The target is a DUF2529 domain-containing protein from Bacillaceae.

Target sequence: MFKIFSTQLNGYFTRISQNEEANIEDSARLLAQAMIGDGTIYLHGTKEMEGVVCEALYGAEPLKNAKRLFEGEAKANVTSADRVLLISRSSTDEEIISLAKNFQEEGNFIVGISALQEGEQSLEQFTDVHIDTKLLKALIPDDDGSRYGFPSLMIALFAYHNLKFTIDEIMNEYE

Starting minibinder sequence: GITRQELIDLLLEVINKLHETQNVQDAIDGLDALFGEYNATDAQAEAYEKTRALLEKYKAEGDYEDGADALSDIVAFLER

Co-folded model of the target and the binder:
């Protein structure tokens, strides 16, 4: 099972590297505009995607100009100088879709990270750029024909790190 | 003949190829190229033919993710 999990997981990293490069570049350019304009990148992740927010704020290499979208119950006032990064396990997450729709109506610029899933409404429909994490099925077969091992946060963190590296590259060139 | 671990390693390599190419036919072509240069034992030929037949099924009925999941099921069975 260990080799199955790591093999499948690496497959998702490979597919993101191959298929999401342009979306990561576009996302990085959009988010970097907050850094250039002395604005803030506001982050929010539903459920386990809070782990991406923690990495951005408290990791060994924090994301500059980053803040949580929420302080307790209080939502930040997002201005035209700011950018928003929204992260969910599935693109059909209702909380994240509701936030994206509200920000879009306010004219704010939004980057999304989620696994694209078909539904009546999906996150990418309400964002300026979206990075597809792709994971829709558990990776490890169980004895009864069911599956387990759903590493959505690990894959989202892989996407986030590539996004951060790209932001840093853009900002280095800006000097 | 092919050992159980060698079969597992082959299947894991094909799973990697399915993700890399995102195309079942390209994974089949890669498998064919790998085995095209062998004087294979009967056991190796049988493993190749079974793996190839399974990939042809997923090319016809599904996609590369279905193929990767199906191969991972076989690896899990072999690891028991």
């Amino acid at each position: 099972m260990f080799k199955i999990f790591s093999t499948q997981l690496n497959g998702y990293f490979t597919r993101i590297s191959q298929n999401e490069e342009a979306n990561i570049e576009d996302s990085a350019r959009l988010l970097a505009q907050a850094m250039i304009g002395d604005g803030t990148i506001y982050l929010h992740g539903t459920k386990e995607m809070e782990g991406v927010v923690c990495e951005a704020l408290y990791g060994a290499e924090p994301l500059k100009n980053a803040k949580r979208l929420f302080e307790g119950e209080a939502k930040a006032n997002v201005t035209s100088a700011d950018r928003v990064l929204l992260i969910s396990r599935s693109s059909t997450d209702e909380e994240i879709i509701s936030l994206a729709k509200n920000f879009q109506e306010e004219g704010n610029f939004i980057v999304g990270i989620s696994a694209l899933q078909e539904g009546e409404q999906s996150l990418e429909q309400f964002t300026d750029v979206h990075i597809d994490t792709k994971l829709l099925k558990a990776l490890i077969p169980d004895d009864d024909g069911s599956r387990y091992g759903f590493p959505s946060l690990m894959i989202a963190l892989f996407a986030y790190h590539n996004l951060k590296f790209t932001i840093d590259e853009i900002m280095n060139e800006y000097e | 003949g092919i050992t159980r671990q060698e079969l597992i390693d082959l299947l894991l390599e094909v799973i990697n190829k399915l993700h890399e190419t995102q195309n079942v036919q390209d994974a089949i072509d890669g498998l064919d190229a790998l085995f095209g240069e062998y004087n294979a034992t009967d056991a190796q030929a049988e493993a190749y033919e079974k793996t190839r037949a399974l990939l042809e099924k997923y090319k016809a009925e599904g996609d590369y993710e279905d193929g990767a999941d199906a191969l991972s099921d076989i690896v899990a069975f072999l690891e028991r």

All structures and binding effects described here are computed predictions, and none has been measured.

The first mutant carries R80H at the binder's C-terminus, where the arginine lies against target D143 and forms a salt bridge with it. With R80H in place, predicted binding stays about level. The histidine only grazes D143, which suggests that this terminal salt bridge adds little. The starting sequence remains the working design, the one each mutant is made from and compared with.

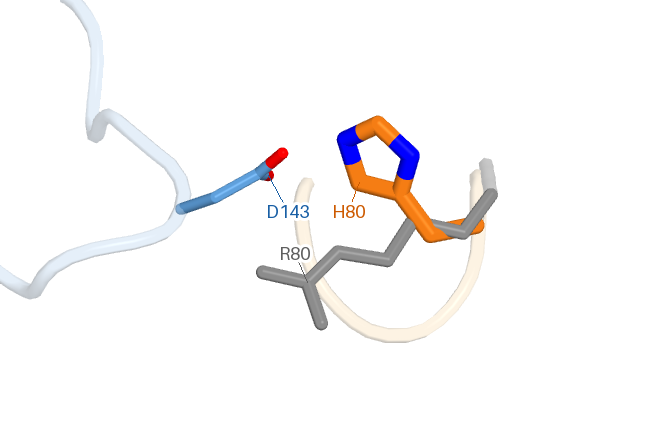
Binder mutation R80H beside target D143, with the old side chain in gray, the new one in orange and the target residue in blue. These views use one predicted model apiece and draw its polar contacts as dashes; the text goes by what most predictions agree on, which may be fewer bonds.

L12Q changes a leucine in binder helix 1 that rests against target K3 and T7. The mutant's predicted affinity sinks far below that of the working design, and leucine is kept. No reliable bound structure emerges, so the glutamine's contacts are unknown. A polar amide is probably a poor match for the nonpolar parts of the lysine and threonine side chains.

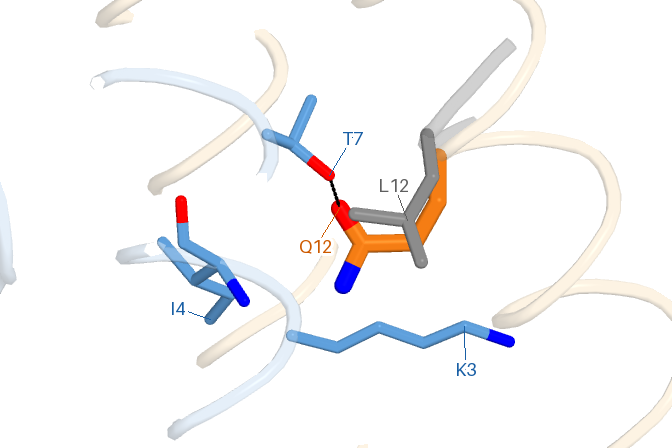
Binder mutation L12Q with target K3, I4 and T7.

L12A trims the same leucine, which covers target K3 and T7, to a methyl side chain. In modelled binding, the mutant is impaired, and it is set aside. Its placement on the target is uncertain. The penalty is smaller than for glutamine, suggesting that losing nonpolar bulk here is costly and introducing polarity is costlier.

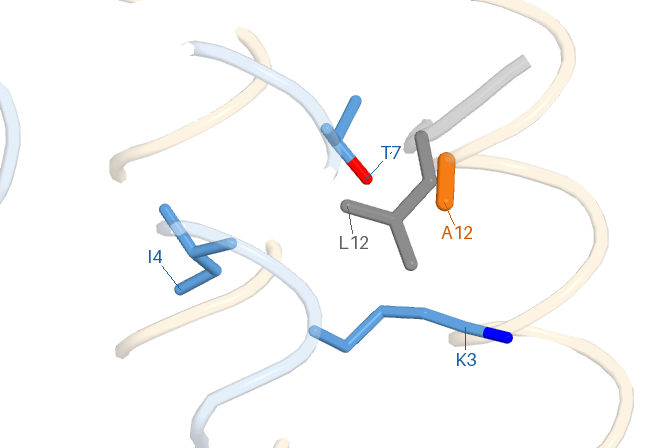
Binder mutation L12A with target K3, I4 and T7.

S72P replaces a serine in binder helix 4 that hydrogen-bonds to target R147. The mutant is expected to keep roughly the affinity of the working design, and it is not adopted. The proline sits against target Q8 and P141, while binder D69 trades its salt bridge and packing with target R147 for a backbone hydrogen bond. The new packing may offset the lost interactions.

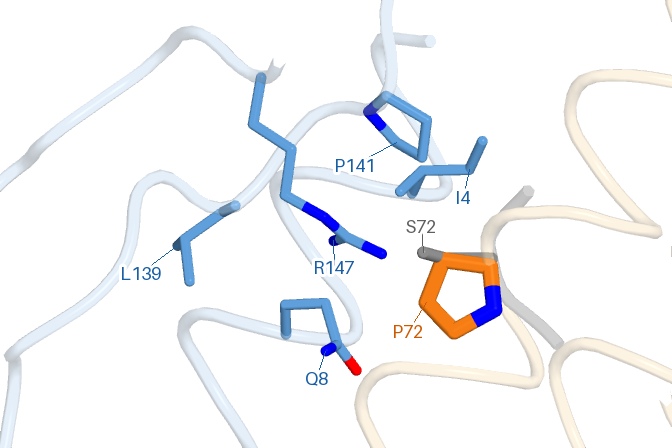
Binder mutation S72P among target I4, Q8, L139, P141 and R147.

E20T alters a glutamate in binder helix 1 that is linked to target Q18 by a backbone hydrogen bond. Against the working design, E20T is predicted to be far weaker, so glutamate stays. The complex cannot be modelled with confidence, and a backbone contact alone does not explain the loss. One possibility is that the β-branched threonine disturbs the end of the helix.

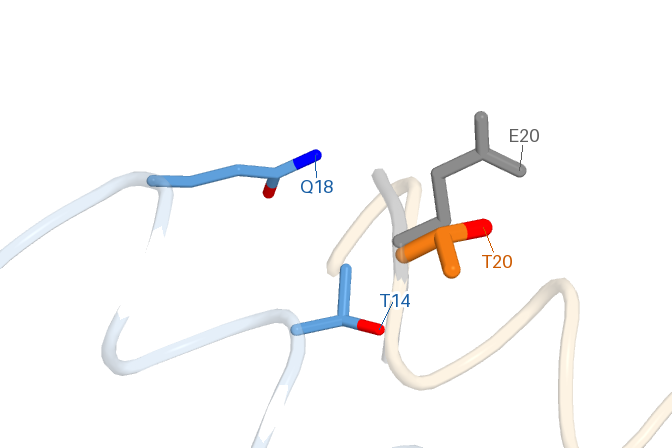
Binder mutation E20T with target T14 and Q18.

V75F enlarges a valine in binder helix 4 that touches target I4. With V75F in place, computed binding is about the same, and valine is retained. The phenylalanine still meets I4. Binder S72 gains contact with target I4 and P141, while binder H19 loses contact with target Y12 and R15. There seems to be room for a ring here, but no net benefit.

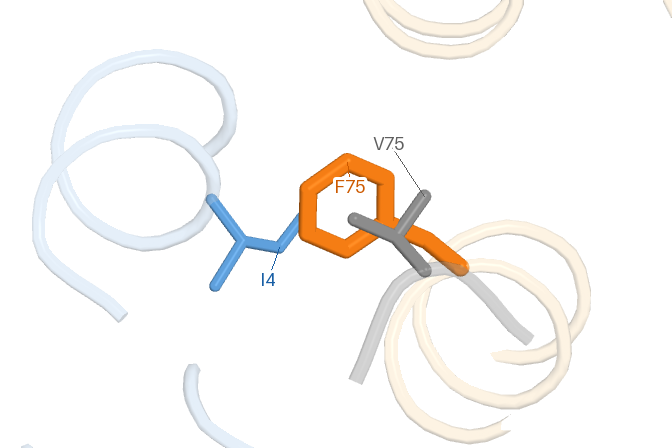
Binder mutation V75F beside target I4.

I15H substitutes histidine for an isoleucine in binder helix 1 that leans on target T7. The mutant's predicted affinity falls far below that of the working design, and it is discarded. No dependable binding arrangement is found. The flat, polar imidazole probably cannot reproduce the fit of an aliphatic side chain against T7.

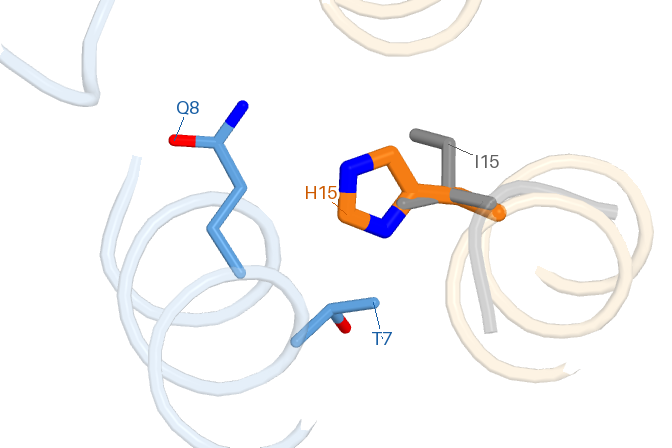
Binder mutation I15H with target T7 and Q8.

E79Q removes the charge from a glutamate in binder helix 4 that hydrogen-bonds to the backbone of target M1. As to predicted binding, the mutant is essentially unchanged, and the working design stands. Glutamine makes the same hydrogen bond, and binder E20 picks up a contact with target T14. The charge at position 79 appears dispensable.

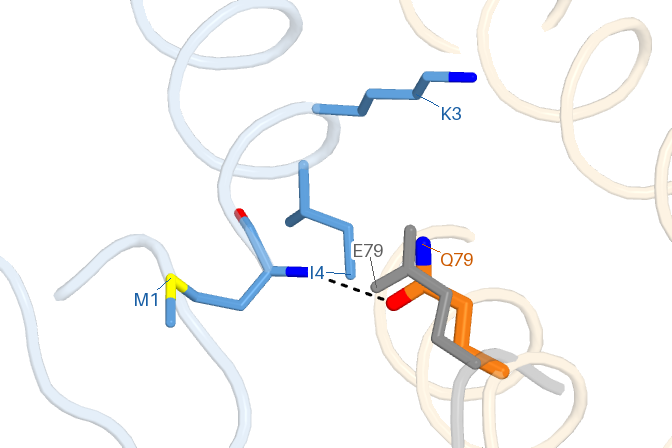
Binder mutation E79Q near target M1, K3 and I4.

L12T puts threonine in place of the binder leucine that contacts target K3 and T7. The mutant is expected to lose a great deal of affinity and is not carried forward. Its bound structure is unresolved in the prediction. Threonine is shorter than leucine, polar and less suited to a helix, any of which could weaken this patch.

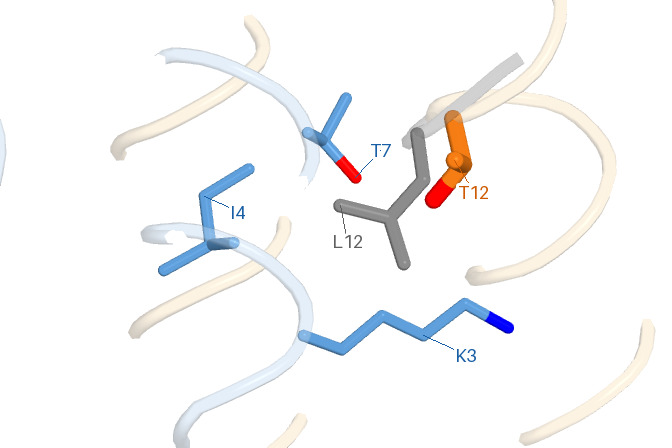
Binder mutation L12T with target K3, I4 and T7.

I15L exchanges the binder isoleucine lying against target T7 for its isomer. Relative to the working design, I15L is predicted to be about equivalent, so isoleucine stays. The leucine reaches target Q8 as well as T7, while binder H19 loses its packing against target Y12 and R15. Aliphatic character seems to matter more than exact branching at position 15.

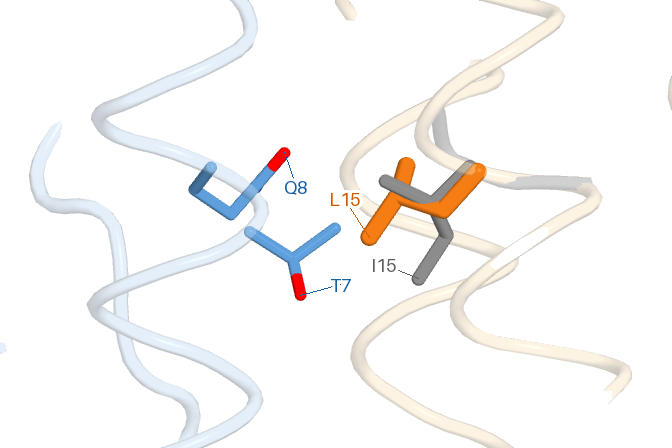
Binder mutation I15L with target T7 and Q8.

A68S adds a hydroxyl to an alanine in binder helix 4 that makes only glancing contact with target Q8. With A68S in place, predicted binding rises, and this mutant becomes the working design. The serine hydrogen-bonds to Q8, although binder H19 loses contact with target Y12. The gain probably comes from giving the Q8 amide another polar partner with little added bulk.

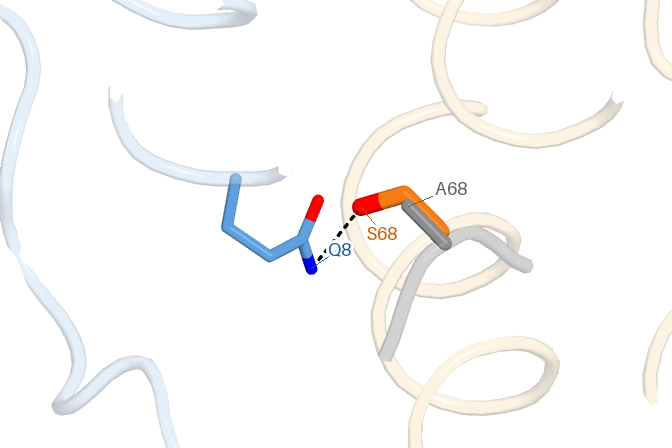
Binder mutation A68S beside target Q8.

L12I, made on the A68S background, moves the branch point of a binder leucine that now touches target K3, I4 and T7. The mutant's computed affinity drops below that of the working design, and leucine is retained. Isoleucine keeps only the T7 contact, and a new hydrogen bond between binder Q22 and target Q18 apparently does not compensate. Position 12 seems to need leucine's shape as well as its hydrophobicity.

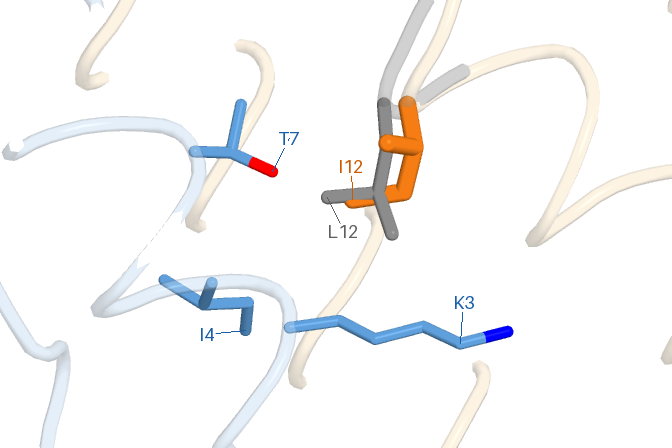
Binder mutation L12I with target K3, I4 and T7.

H19R replaces a histidine in binder helix 1 that hydrogen-bonds to target Q8 and lies against target G11 and R15. Compared with the working design, H19R is predicted to be much weaker, and it is dropped. The binder has no well-defined position on the target. Arginine would bring a positive charge close to R15, and its flexible chain may cover G11 less well than a ring does.

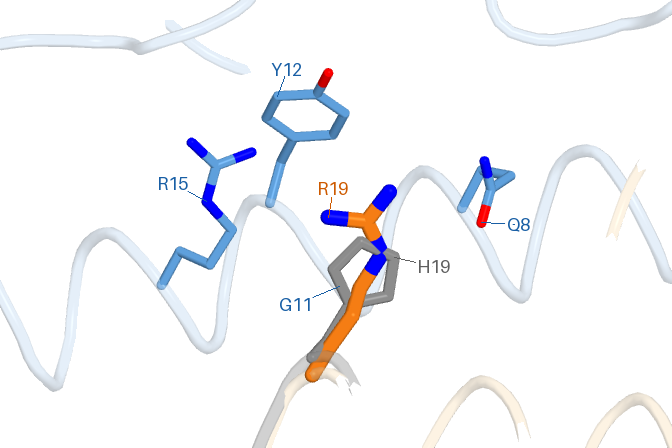
Binder mutation H19R among target Q8, G11, Y12 and R15.

D69T changes an aspartate in binder helix 4 that forms salt bridges with target K137 and R147 and also rests against R147. With D69T in place, modelled binding falls, so aspartate is kept. Threonine still touches R147, but the salt bridges disappear, as does the hydrogen bond from binder S68 to target Q8. The negative charge probably anchors this part of the helix to the target's basic patch.

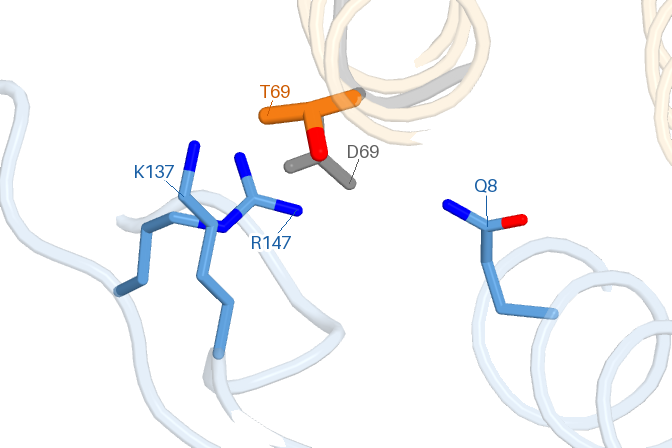
Binder mutation D69T with target Q8, K137 and R147.

H19W places tryptophan at the binder histidine that hydrogen-bonds to target Q8 and contacts target G11 and R15. The mutant's predicted affinity rises far above that of the working design, and H19W is carried forward alongside A68S. Tryptophan preserves those interactions and also reaches target Y12. Because glycine has no side chain, G11 probably leaves a hollow that the broad indole fills better while still offering a ring NH for hydrogen bonding.

Other contacts shift too and may contribute. Binder Q22 gains a hydrogen bond to target N19, and binder D69 settles against target K137. Binder E65 moves its salt bridge from target R15 to K134, and binder Y64 loses its hydrogen bond and packing with R15.

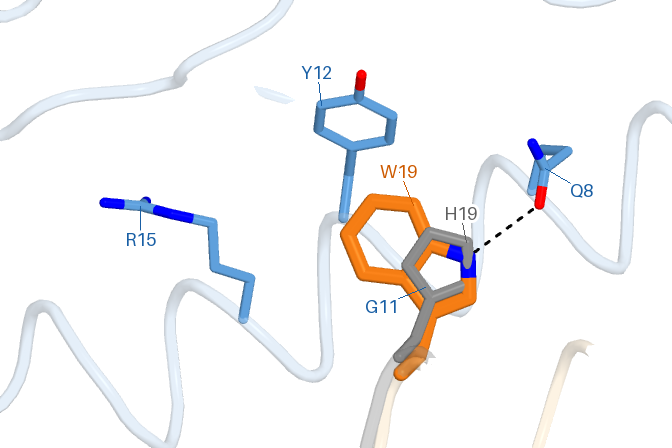
Binder mutation H19W among target Q8, G11, Y12 and R15.

A47G removes the methyl group of an alanine in binder helix 3 that has no persistent contact with the target. The mutant is expected to retain about the affinity of the working design, and it is not adopted. Glycine does not engage the target either, so the position probably lies too far from the interface to matter much.

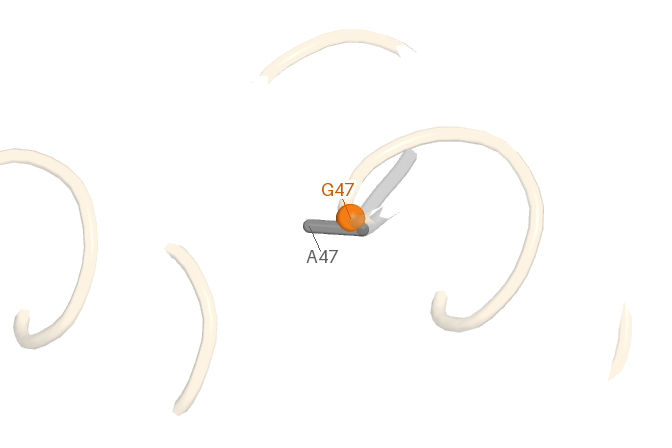
Binder mutation A47G, with no target residue close enough to be drawn.

The best design overall combines H19W and A68S. It is predicted to bind far better than the starting design, and its interface is modelled with confidence.

Final sequence: GITRQELIDLLLEVINKLWETQNVQDAIDGLDALFGEYNATDAQAEAYEKTRALLEKYKAEGDYEDGSDALSDIVAFLER

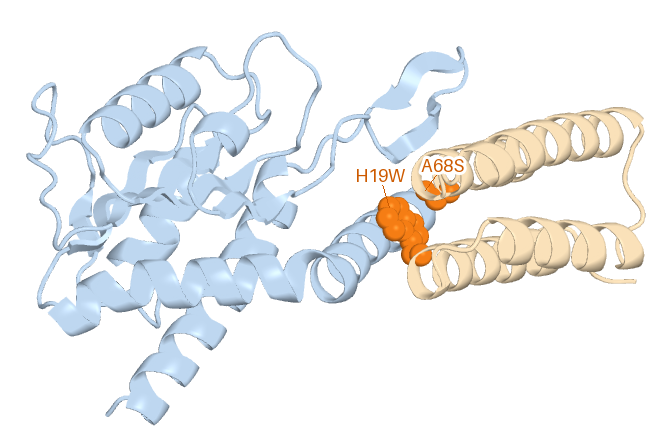
The whole final complex, with the target in pale blue, the binder in pale orange and the side chains changed by H19W and A68S as orange spheres.

The predictions favor a binder whose helix 1 lays nonpolar and aromatic side chains along the target's N-terminal helix. That means leucine at position 12 against target K3, I4 and T7, and isoleucine or leucine at 15 against target T7. At 19 they favor tryptophan, which covers target G11, Y12 and R15 and hydrogen-bonds to Q8. From helix 4 they favor polar partners: serine at 68 for target Q8, and aspartate at 69 for target K137 and R147. Binder positions 72, 75, 79 and 80 each tolerate the one substitution tried, without a predicted gain.

The predictions argue against polar, shortened or β-branched side chains at binder position 12, histidine at 15, arginine at 19, threonine at 20, and giving up the negative charge at 69.